Client: The target is a four helix bundle protein from Flavobacteriales: MIISVKLAPETLFLVHKVLLDEIQTKPADTRAKKALKSILIELFNVFVKKCISYGNSPNGRSRTVNLKYYQADKLCDILCSLLQSASFGMNEYNKLDMLKNELHQKLL

The starting binder is an antibody Fv: VH: EVQLQESGAELVRPGTSVKMSCKAAGYTFTNSYMGWVKQRPGHGLEWIGDINLKNGKINYNEKFKGKATLTADTSSSTAYMQLSSLTSEDSALYYCARRDFFLPIFYDYWGQGTLVTVSA VL: DIVMTQSPASLSASVGETVTITCRASENINKFLTWYQQKQGKSPQLLVYNADSLAEGVPSRFSGSGSGTQFSLKINSLQPEDFGSYYCQHTLTLPFTFGTGTKLEIK

Predicted structure:
């Protein structure tokens, strides 16, 4: 089951950075946290491929990101957690919140 | 054109502190991390830490906690590193390097290095 | 900490030869691997990121490969400007450690 979202370049790059920050800064010292980090790395690899591809042809157009159901579910969870606990500027917050809500609807 | 200009060489005595600067130009300073890297002959490159220039969060290599202090002044687009309680082991070339928010998995621009010599 | 080990530590080669430098991580770092080139007396410069993506302006004779714990940097048809030191670095988790370095010298 594939969940697809169409992302403007700014949102695409914001999400991949948010995922990378989680990967790089959060410890994975338990089996459960290691399992979560493995999914975060998969998600990041999906997004970074799109970011690199966009960088090769920066045309301002949105890109479609295709996620497996469990990837979309985990991304939605991560965004929800970060929007509650992390400090974002208003523009970044709104972009992440809109994506979280889109994912939530598509996962129903 | 992205440029990172580091402060000049320092000759200092053991037990003192030194503060070096890295002035950025040609890009939006606050959309990046500034990393710091130590290079000694025969020891390669050592990652000291970095600072998120948007929110001020700092990540240190545990080896350099208590030795290095990272700060920044966004109004002057300048990052700083202070080394405290200097010993001969701190004699090295110190680079600043940018990790851009665009693809923050590498350091794409490096300063020219600040040479620190600790001599009794 | 993730230990990054490069091989060989030193390498002599002639202009026109093809060489391969390797980097090994003590833990799985996926593709979070970057290669830098440092010419004598200069700052490091980005060559390859995400294990196999060439940085802008890097000649196509450079190529990176690998995933997990084993990575390679290949230089086809060496040019005089390619001599210097090469470092790998991981950026999976803090601290972002560098490899031990490989010095590439002209034969």
């Amino acid at each position: 089951m594939i969940i697809s979202v169409k992302l403007a370049p700014e949102t695409l790059f914001l999400v991949h950075k948010v995922l990378l920050d989680e990967i790089q800064t959060k410890p994975a010292d338990t089996r459960a946290k290691k399992a979560l980090k493995s999914i975060l790395i998969e998600l990041f690899n999906v997004f970074v491929k799109k970011c690199i591809s966009y960088g090769n042809s920066p045309n301002g157009r949105s890109r479609t990101v295709n996620l497996k159901y469990y990837q979309a579910d985990k991304l939605c969870d991560i965004l929800c957690s970060l929007l509650q606990s992390a400090s974002f500027g208003m523009n970044e917050y709104n972009k992440l919140d809109m994506l979280k809500n889109e994912l939530h609807q598509k996962l129903l | 054109e992205v440029q990172l200009q580091e402060s000049g060489a320092e000759l200092v005595r053991p037990g003192t502190s030194v503060k070096m600067s890295c002035k950025a130009a040609g890009y939006t300073f606050t959309n990046s991390y500034m990393g710091w890297v130590k290079q000694r002959p025969g020891h390669g490159l050592e990652w000291i830490g970095d600072i998120n220039l948007k929110n001020g969060k700092i990540n240190y290599n545990e080896k350099f906690k208590g030795k290095a202090t990272l700060t920044a002044d966004t109004s002057s687009s300048t990052a700083y590193m202070q080394l405290s309680s200097l010993t001969s082991e701190d004699s090295a070339l110190y680079y600043c390097a940018r990790r851009d928010f665009f693809l923050p998995i590498f350091y794409d621009y490096w300063g020219q290095g600040t040479l620190v010599t600790v001599s009794a | 900490d993730i230990v990054m080990t490069q091989s060989p530590a030193s390498l002599s080669a002639s202009v026109g030869e093809t060489v391969t430098i390797t980097c090994r991580a003590s833990e799985n770092i996926n593709k979070f691997l970057t290669w830098y080139q440092q010419k004598q007396g200069k700052s490091p410069q980005l060559l390859v990121y995400n294990a196999d993506s060439l940085a802008e302006g890097v000649p196509s004779r450079f190529s990176g490969s690998g995933s997990g714990t084993q990575f390679s940097l290949k230089i086809n048809s060496l040019q005089p400007e390619d001599f210097g030191s090469y470092y790998c670095q991981h950026t999976l988790t803090l601290p972002f450690t560098f490899g031990t370095g490989t010095k590439l010298e002209i034969k």

Consultant: Nothing here is measured; every structure and every effect on binding is a model's prediction.

Client: Numbering each chain sequentially, with H: and L: for the binder's heavy and light chains and no prefix for the target, how does L:F96L alter the interaction?

Consultant: The predicted interaction is greatly diminished. L:F96, in CDR-L3, rests against target Q24, and with leucine the binder has no reliable placement. The broad ring may give Q24 support that leucine cannot. The starting design remains the parent sequence.

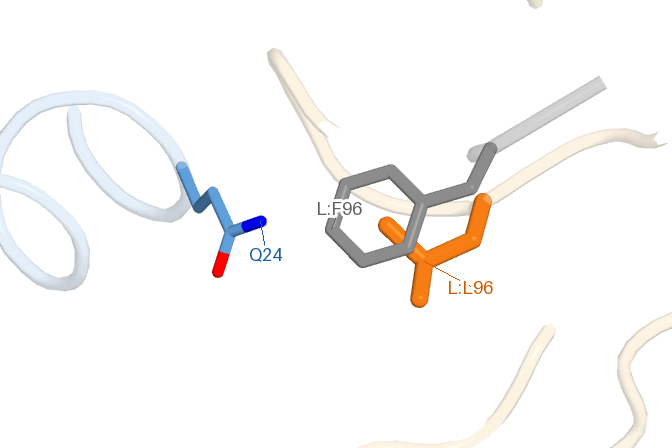
L:F96L beside target Q24, with the old side chain gray, the new one orange and the target blue. In every panel, a dashed line is a polar contact in that particular model; the discussion ignores those that don't recur across predictions.

Client: Would L:L94K tighten or loosen the grip on the target?

Consultant: Loosen it, by prediction, so it is dropped. In CDR-L3, both residues make a backbone-to-backbone hydrogen bond with target Q24 and touch T25. Lysine also leans on Q24, while L:L92 gains contact with I23 and L:T93 bonds to K37. These added contacts do not explain the decline.

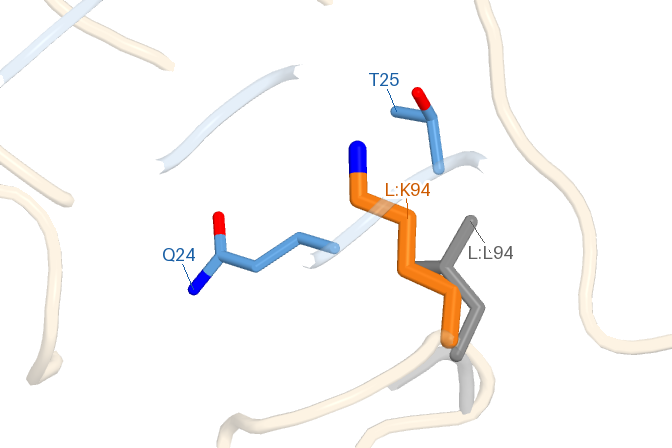
L:L94K with target Q24 and T25.

Client: Do L:T91S, L:L94I and L:F96K together make a weaker binder?

Consultant: Yes, a far weaker one is predicted, and the parent sequence stays. All three original CDR-L3 residues engage target Q24, two through backbone hydrogen bonds and one through its ring. The variant cannot be placed with confidence. Losing the ring again is a plausible cause, though no mutation is isolated.

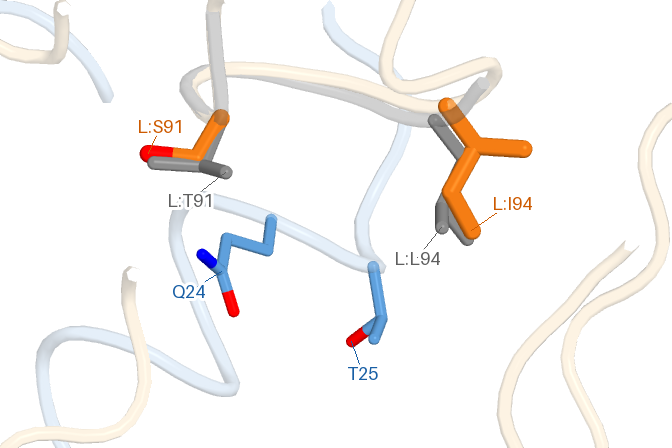
L:L94I and L:T91S laid onto the parent sequence's pose, with target Q24 and T25.

Client: True or false: compared with the parent sequence, H:F102L changes binding very little.

Consultant: False; predicted binding improves, and this variant becomes the parent sequence. In CDR-H3, leucine keeps phenylalanine's contact with target F13 and its backbone hydrogen bond to H16, while L:N50 newly meets I52. A smaller hydrophobic side chain may settle more easily against the helices, although its own unchanged contacts give little clue.

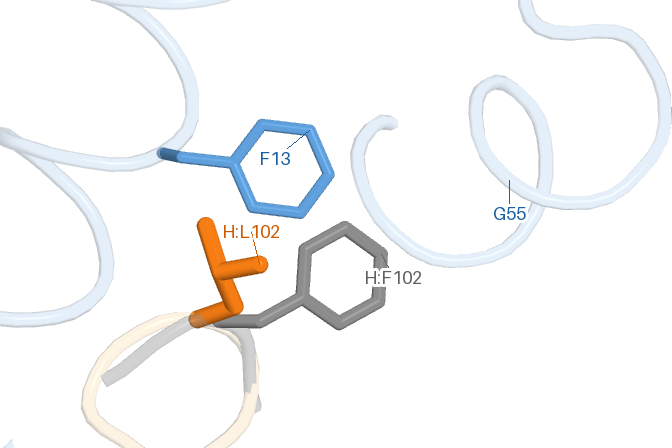
H:F102L with target F13 and G55.

Client: State how H:N52D, H:F101Y and L:F32W together alter the interaction.

Consultant: The modelled interaction is greatly enhanced, and all three enter the parent sequence. In CDR-H2, H:N52 has no stable partner, whereas aspartate forms a salt bridge with target K17, despite lying near the similarly charged D21. H:Y101, in CDR-H3, lies against K17 as phenylalanine does. In CDR-L1, the larger L:W32 keeps L20, I23 and F44 and trades I41 for Q24.

Elsewhere, H:Y33 gains contact with target L20 as H:I105 loses it, H:L102 moves from F13 to C51 and I52, and H:K54 loses its salt bridge to E92. The new charge pair and the broader ring could both help, but this variant cannot apportion the credit.

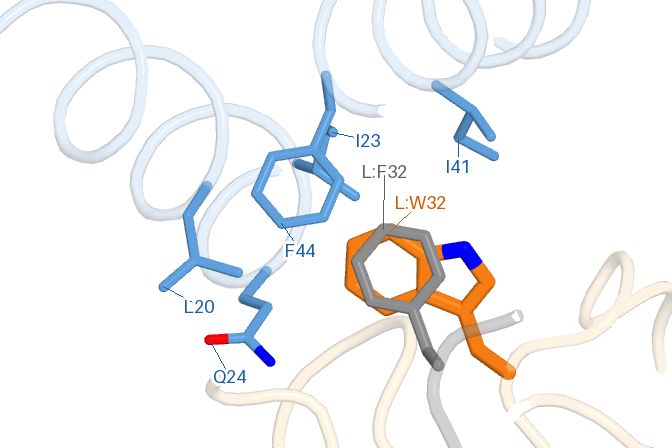
L:F32W with target L20, I23, Q24, I41 and F44.

Client: Would H:Y101Q, H:P104V and L:F96L tighten or loosen the grip?

Consultant: Loosen it greatly, the model says, so none is kept. H:Q101 hydrogen-bonds to target K17 instead of lying against it, H:V104 in CDR-H3 loses proline's contact with L20, and L:L96 only grazes Q24. H:Y33 lets go of L20 and D21, and H:R99 loses its bond to Q24. Gains such as a salt bridge from H:K57 to D21 apparently cannot compensate.

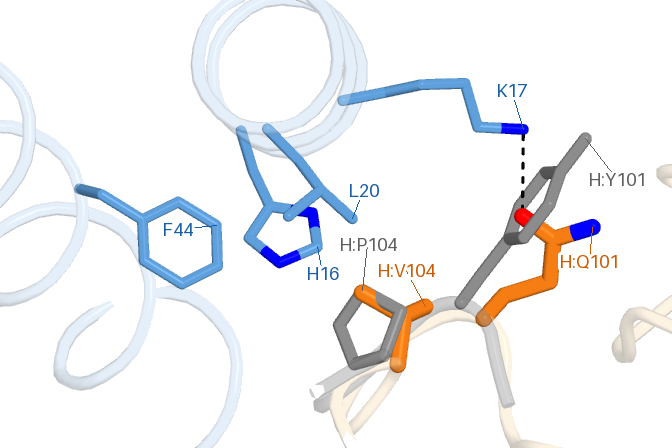
H:P104V and H:Y101Q with target H16, K17, L20 and F44.

Client: Does L:T91S alone make a weaker binder?

Consultant: Yes, weaker in the prediction, so threonine stays. The backbone hydrogen bond to target Q24 survives, while L:L94 shifts its packing from T25 to Q24. Threonine's extra methyl group may help hold the loop in shape.

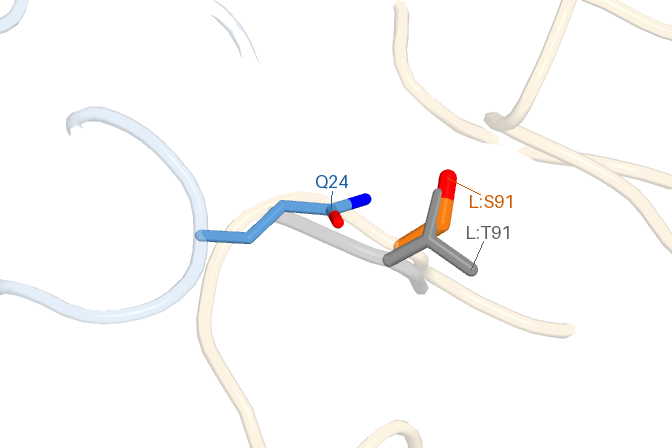
L:T91S with target Q24.

Client: True or false: H:Y33Q changes binding very little.

Consultant: False; computed binding deteriorates, and tyrosine is retained. H:Y33, in CDR-H1, sits against target L20 and hydrogen-bonds to D21. Glutamine merely brushes K17 and L20, and H:Y101 loses its contact with K17, though H:L102 regains F13. Tyrosine seems suited to this mixed surface, offering a ring to the leucine and a hydroxyl to the aspartate.

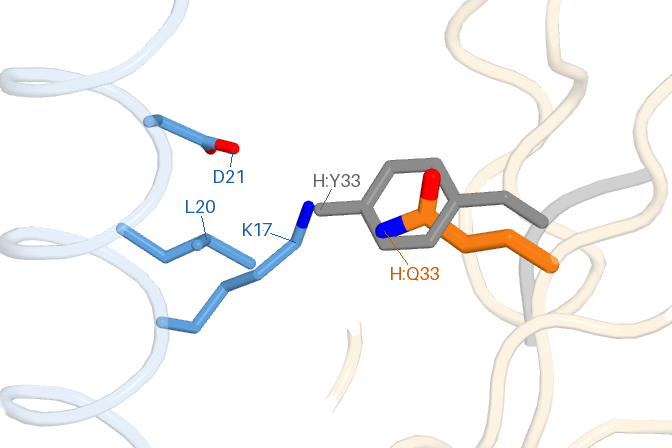
H:Y33Q with target K17, L20 and D21.

Client: How do L:W32F, L:S53I and L:L94G alter the interaction?

Consultant: It is predicted to be greatly diminished, leaving the parent sequence unchanged. L:F32 keeps target L20 and F44 and picks up I41, but loses I23 and Q24. In CDR-L2, L:I53 scarcely reaches I52, where serine has no lasting contact. L:G94 keeps the backbone bond to Q24 but loses T25.

Several heavy-chain contacts also revert to their earlier pattern, with H:L102 returning from C51 and I52 to F13. That hints that tryptophan influences how the whole binder sits, although glycine's flexibility could also contribute to the loss.

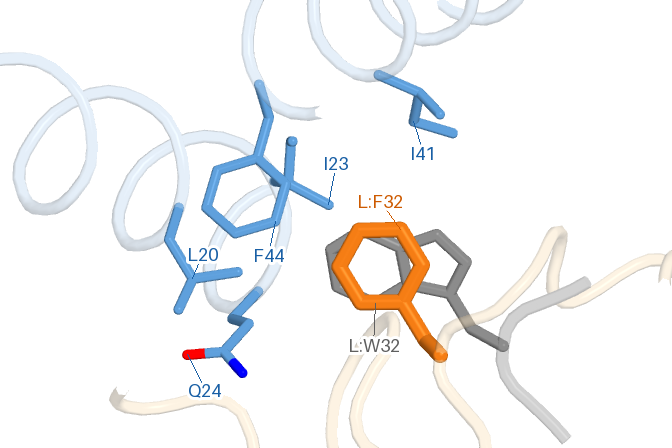
L:W32F with target L20, I23, Q24, I41 and F44.

Client: Would H:D52G, H:R99N and L:T93I tighten or loosen the grip?

Consultant: The expected grip is far looser, and the variant is set aside. The mutations replace three polar partners: H:D52 pairs with target K17, H:R99 in CDR-H3 hydrogen-bonds to Q24, and L:T93 in CDR-L3 to K37. No trustworthy pose emerges, so the new contacts are unknown.

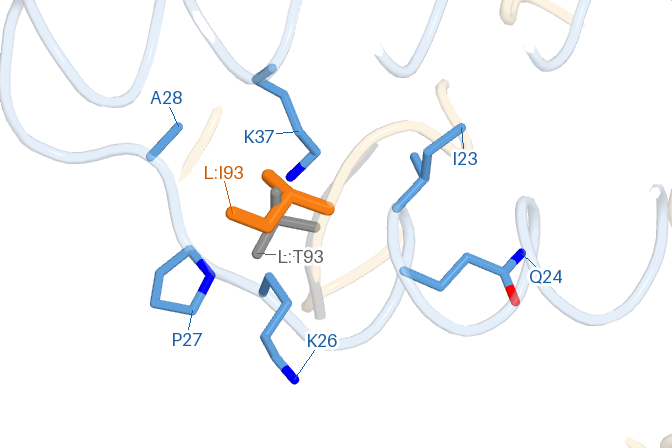
L:T93I with target I23, Q24, K26, P27, A28 and K37.

Client: I wonder whether L:F96Y makes a weaker binder.

Consultant: Yes, much weaker as modelled, so phenylalanine stays. Tyrosine still rests on target Q24 and even adds a hydrogen bond to it, while L:T93 loses its bond to K37. The contacts hardly explain so large a drop. Since leucine also fares badly, the site may need a ring without a polar tip.

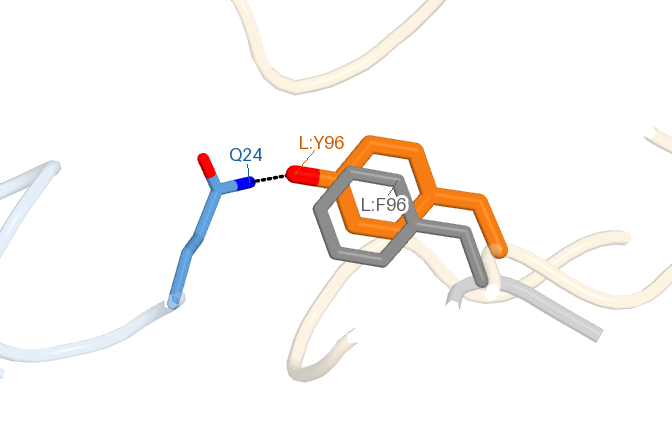
L:F96Y with target Q24.

Client: True or false: H:Y101T, H:L103Y and L:F96V change binding very little.

Consultant: False; predicted binding deteriorates sharply, and none carries forward. The rings lying against target K17 and Q24 give way to short branched side chains, while H:L103, which only skims V48 from CDR-H3, grows bulkier. The model finds no dependable arrangement. The outcome fits the sensitivity of L:F96, but any of the three could contribute.

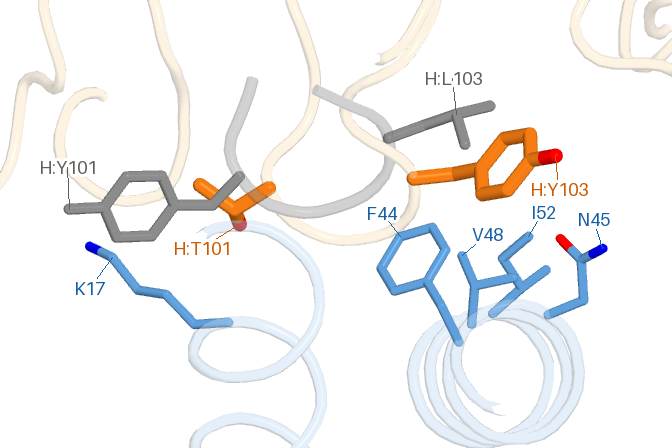
H:L103Y and H:Y101T with target K17, F44, N45, V48 and I52.

Client: State how H:D52S alters the interaction.

Consultant: The computed interaction is greatly diminished, so aspartate remains. Serine loses the salt bridge to target K17 and finds no regular partner. The binder shifts, H:Y33 comes away from L20 and D21, and H:R99 from Q24. This single mutation suggests that the charge pair anchors the surrounding contacts, outweighing any repulsion from D21.

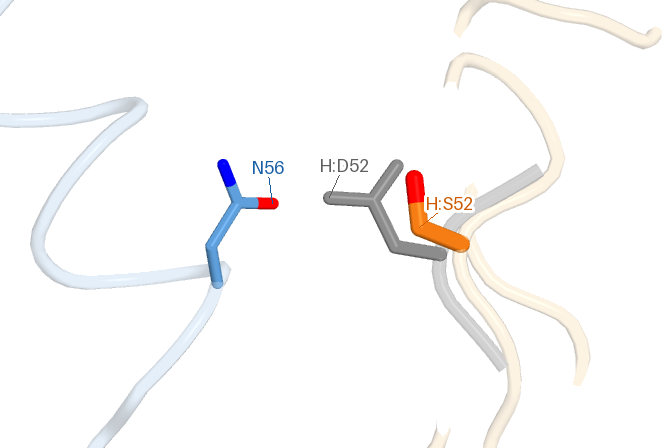
H:D52S with target N56, the old binder laid onto the new pose.

Client: Would H:L102D tighten or loosen the grip?

Consultant: Loosen it severely, according to the prediction, so leucine is kept. H:L102 nestles against target C51 and I52 while its backbone bonds to H16. With aspartate, the binder's position is uncertain. This patch accommodates phenylalanine and favors leucine, so burying a charge there is probably costly.

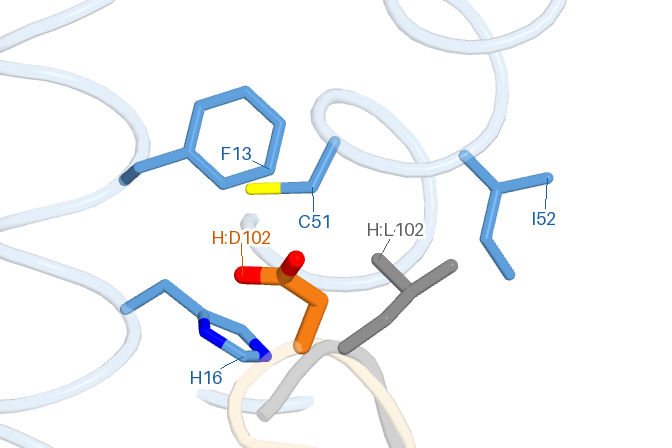
H:L102D laid onto the parent sequence's pose, with target F13, H16, C51 and I52.

Client: Do H:Y33V, H:I105M and L:W32S make a weaker binder?

Consultant: Yes, it is expected to be far weaker, and the parent sequence stands. H:Y33 and L:W32 both cover target L20, while H:I105 in CDR-H3 joins L:W32 on F44. The variant yields no convincing pose. Removing two large rings probably leaves this hydrophobic surface poorly covered, though their effects cannot be separated from methionine's.

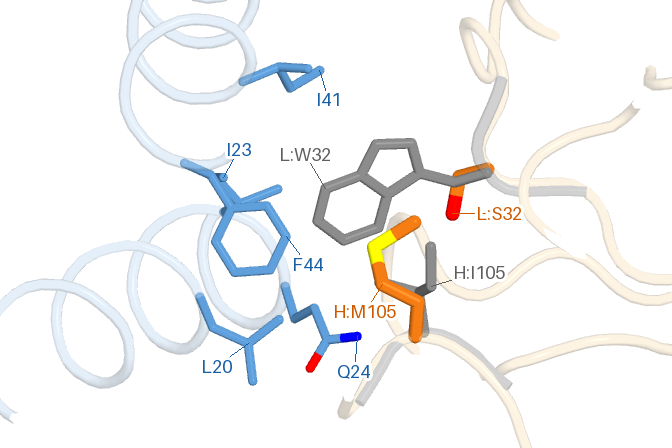
L:W32S and H:I105M laid onto the parent sequence's pose, with target L20, I23, Q24, I41 and F44.

Client: True or false: H:R99N alone changes binding very little.

Consultant: False; modelled binding deteriorates greatly, so arginine stays. Its hydrogen bond to target Q24 disappears, and asparagine makes no persistent contact. H:Y33 and H:P104 both lose L20, and H:L102 loses C51, although H:P104 gains F44. Asparagine is probably too short to reach Q24, and arginine may also brace CDR-H3.

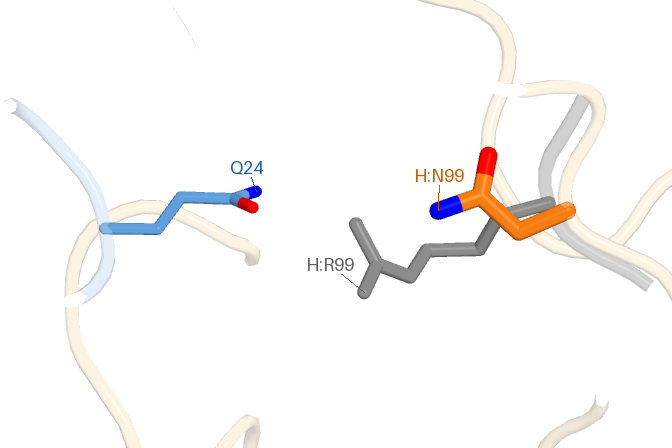
H:R99N with target Q24.

Client: Which design is best overall?

Consultant: The one carrying H:N52D, H:F101Y, H:F102L and L:F32W. It has a confidently modelled interface and is predicted to bind far better than the start: VH: EVQLQESGAELVRPGTSVKMSCKAAGYTFTNSYMGWVKQRPGHGLEWIGDIDLKNGKINYNEKFKGKATLTADTSSSTAYMQLSSLTSEDSALYYCARRDYLLPIFYDYWGQGTLVTVSA VL: DIVMTQSPASLSASVGETVTITCRASENINKWLTWYQQKQGKSPQLLVYNADSLAEGVPSRFSGSGSGTQFSLKINSLQPEDFGSYYCQHTLTLPFTFGTGTKLEIK

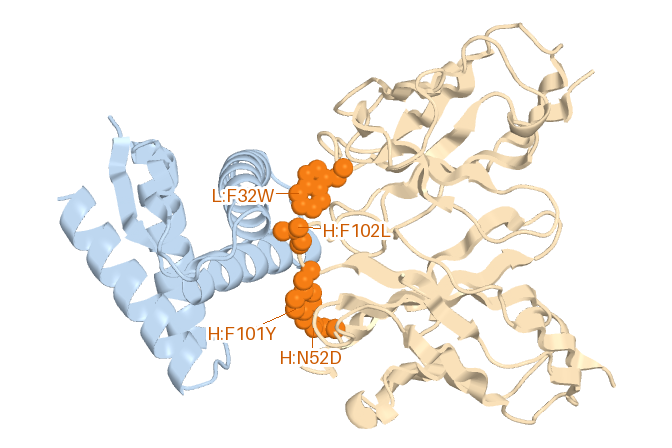
The final complex, with the target pale blue, the binder pale orange and the mutated side chains as orange spheres.

Client: What does this target want from a binder?

Consultant: The predictions favor hydrophobic cover on its helices, bordered by well-placed polar partners. Target L20, I23 and F44 take the broad ring of L:W32, supported by H:P104 and H:I105, though these three positions change only in combinations. Target C51 and I52 suit leucine at H:102. Around K17 and D21, the preference is for aspartate at H:52, tyrosine at H:33 and possibly a ring at H:101.

Target Q24 is the hub, favoring arginine's reach at H:99, phenylalanine at L:96, and backbone hydrogen bonds from L:T91 and L:L94, whose side chains matter too.

The predictions argue against aspartate at H:102, lysine at L:94, shrinking the interface rings, removing the charge at H:52 or shortening H:R99. They also caution against judging by added contacts, since L:F96Y gains a hydrogen bond to Q24 yet is predicted to bind far worse.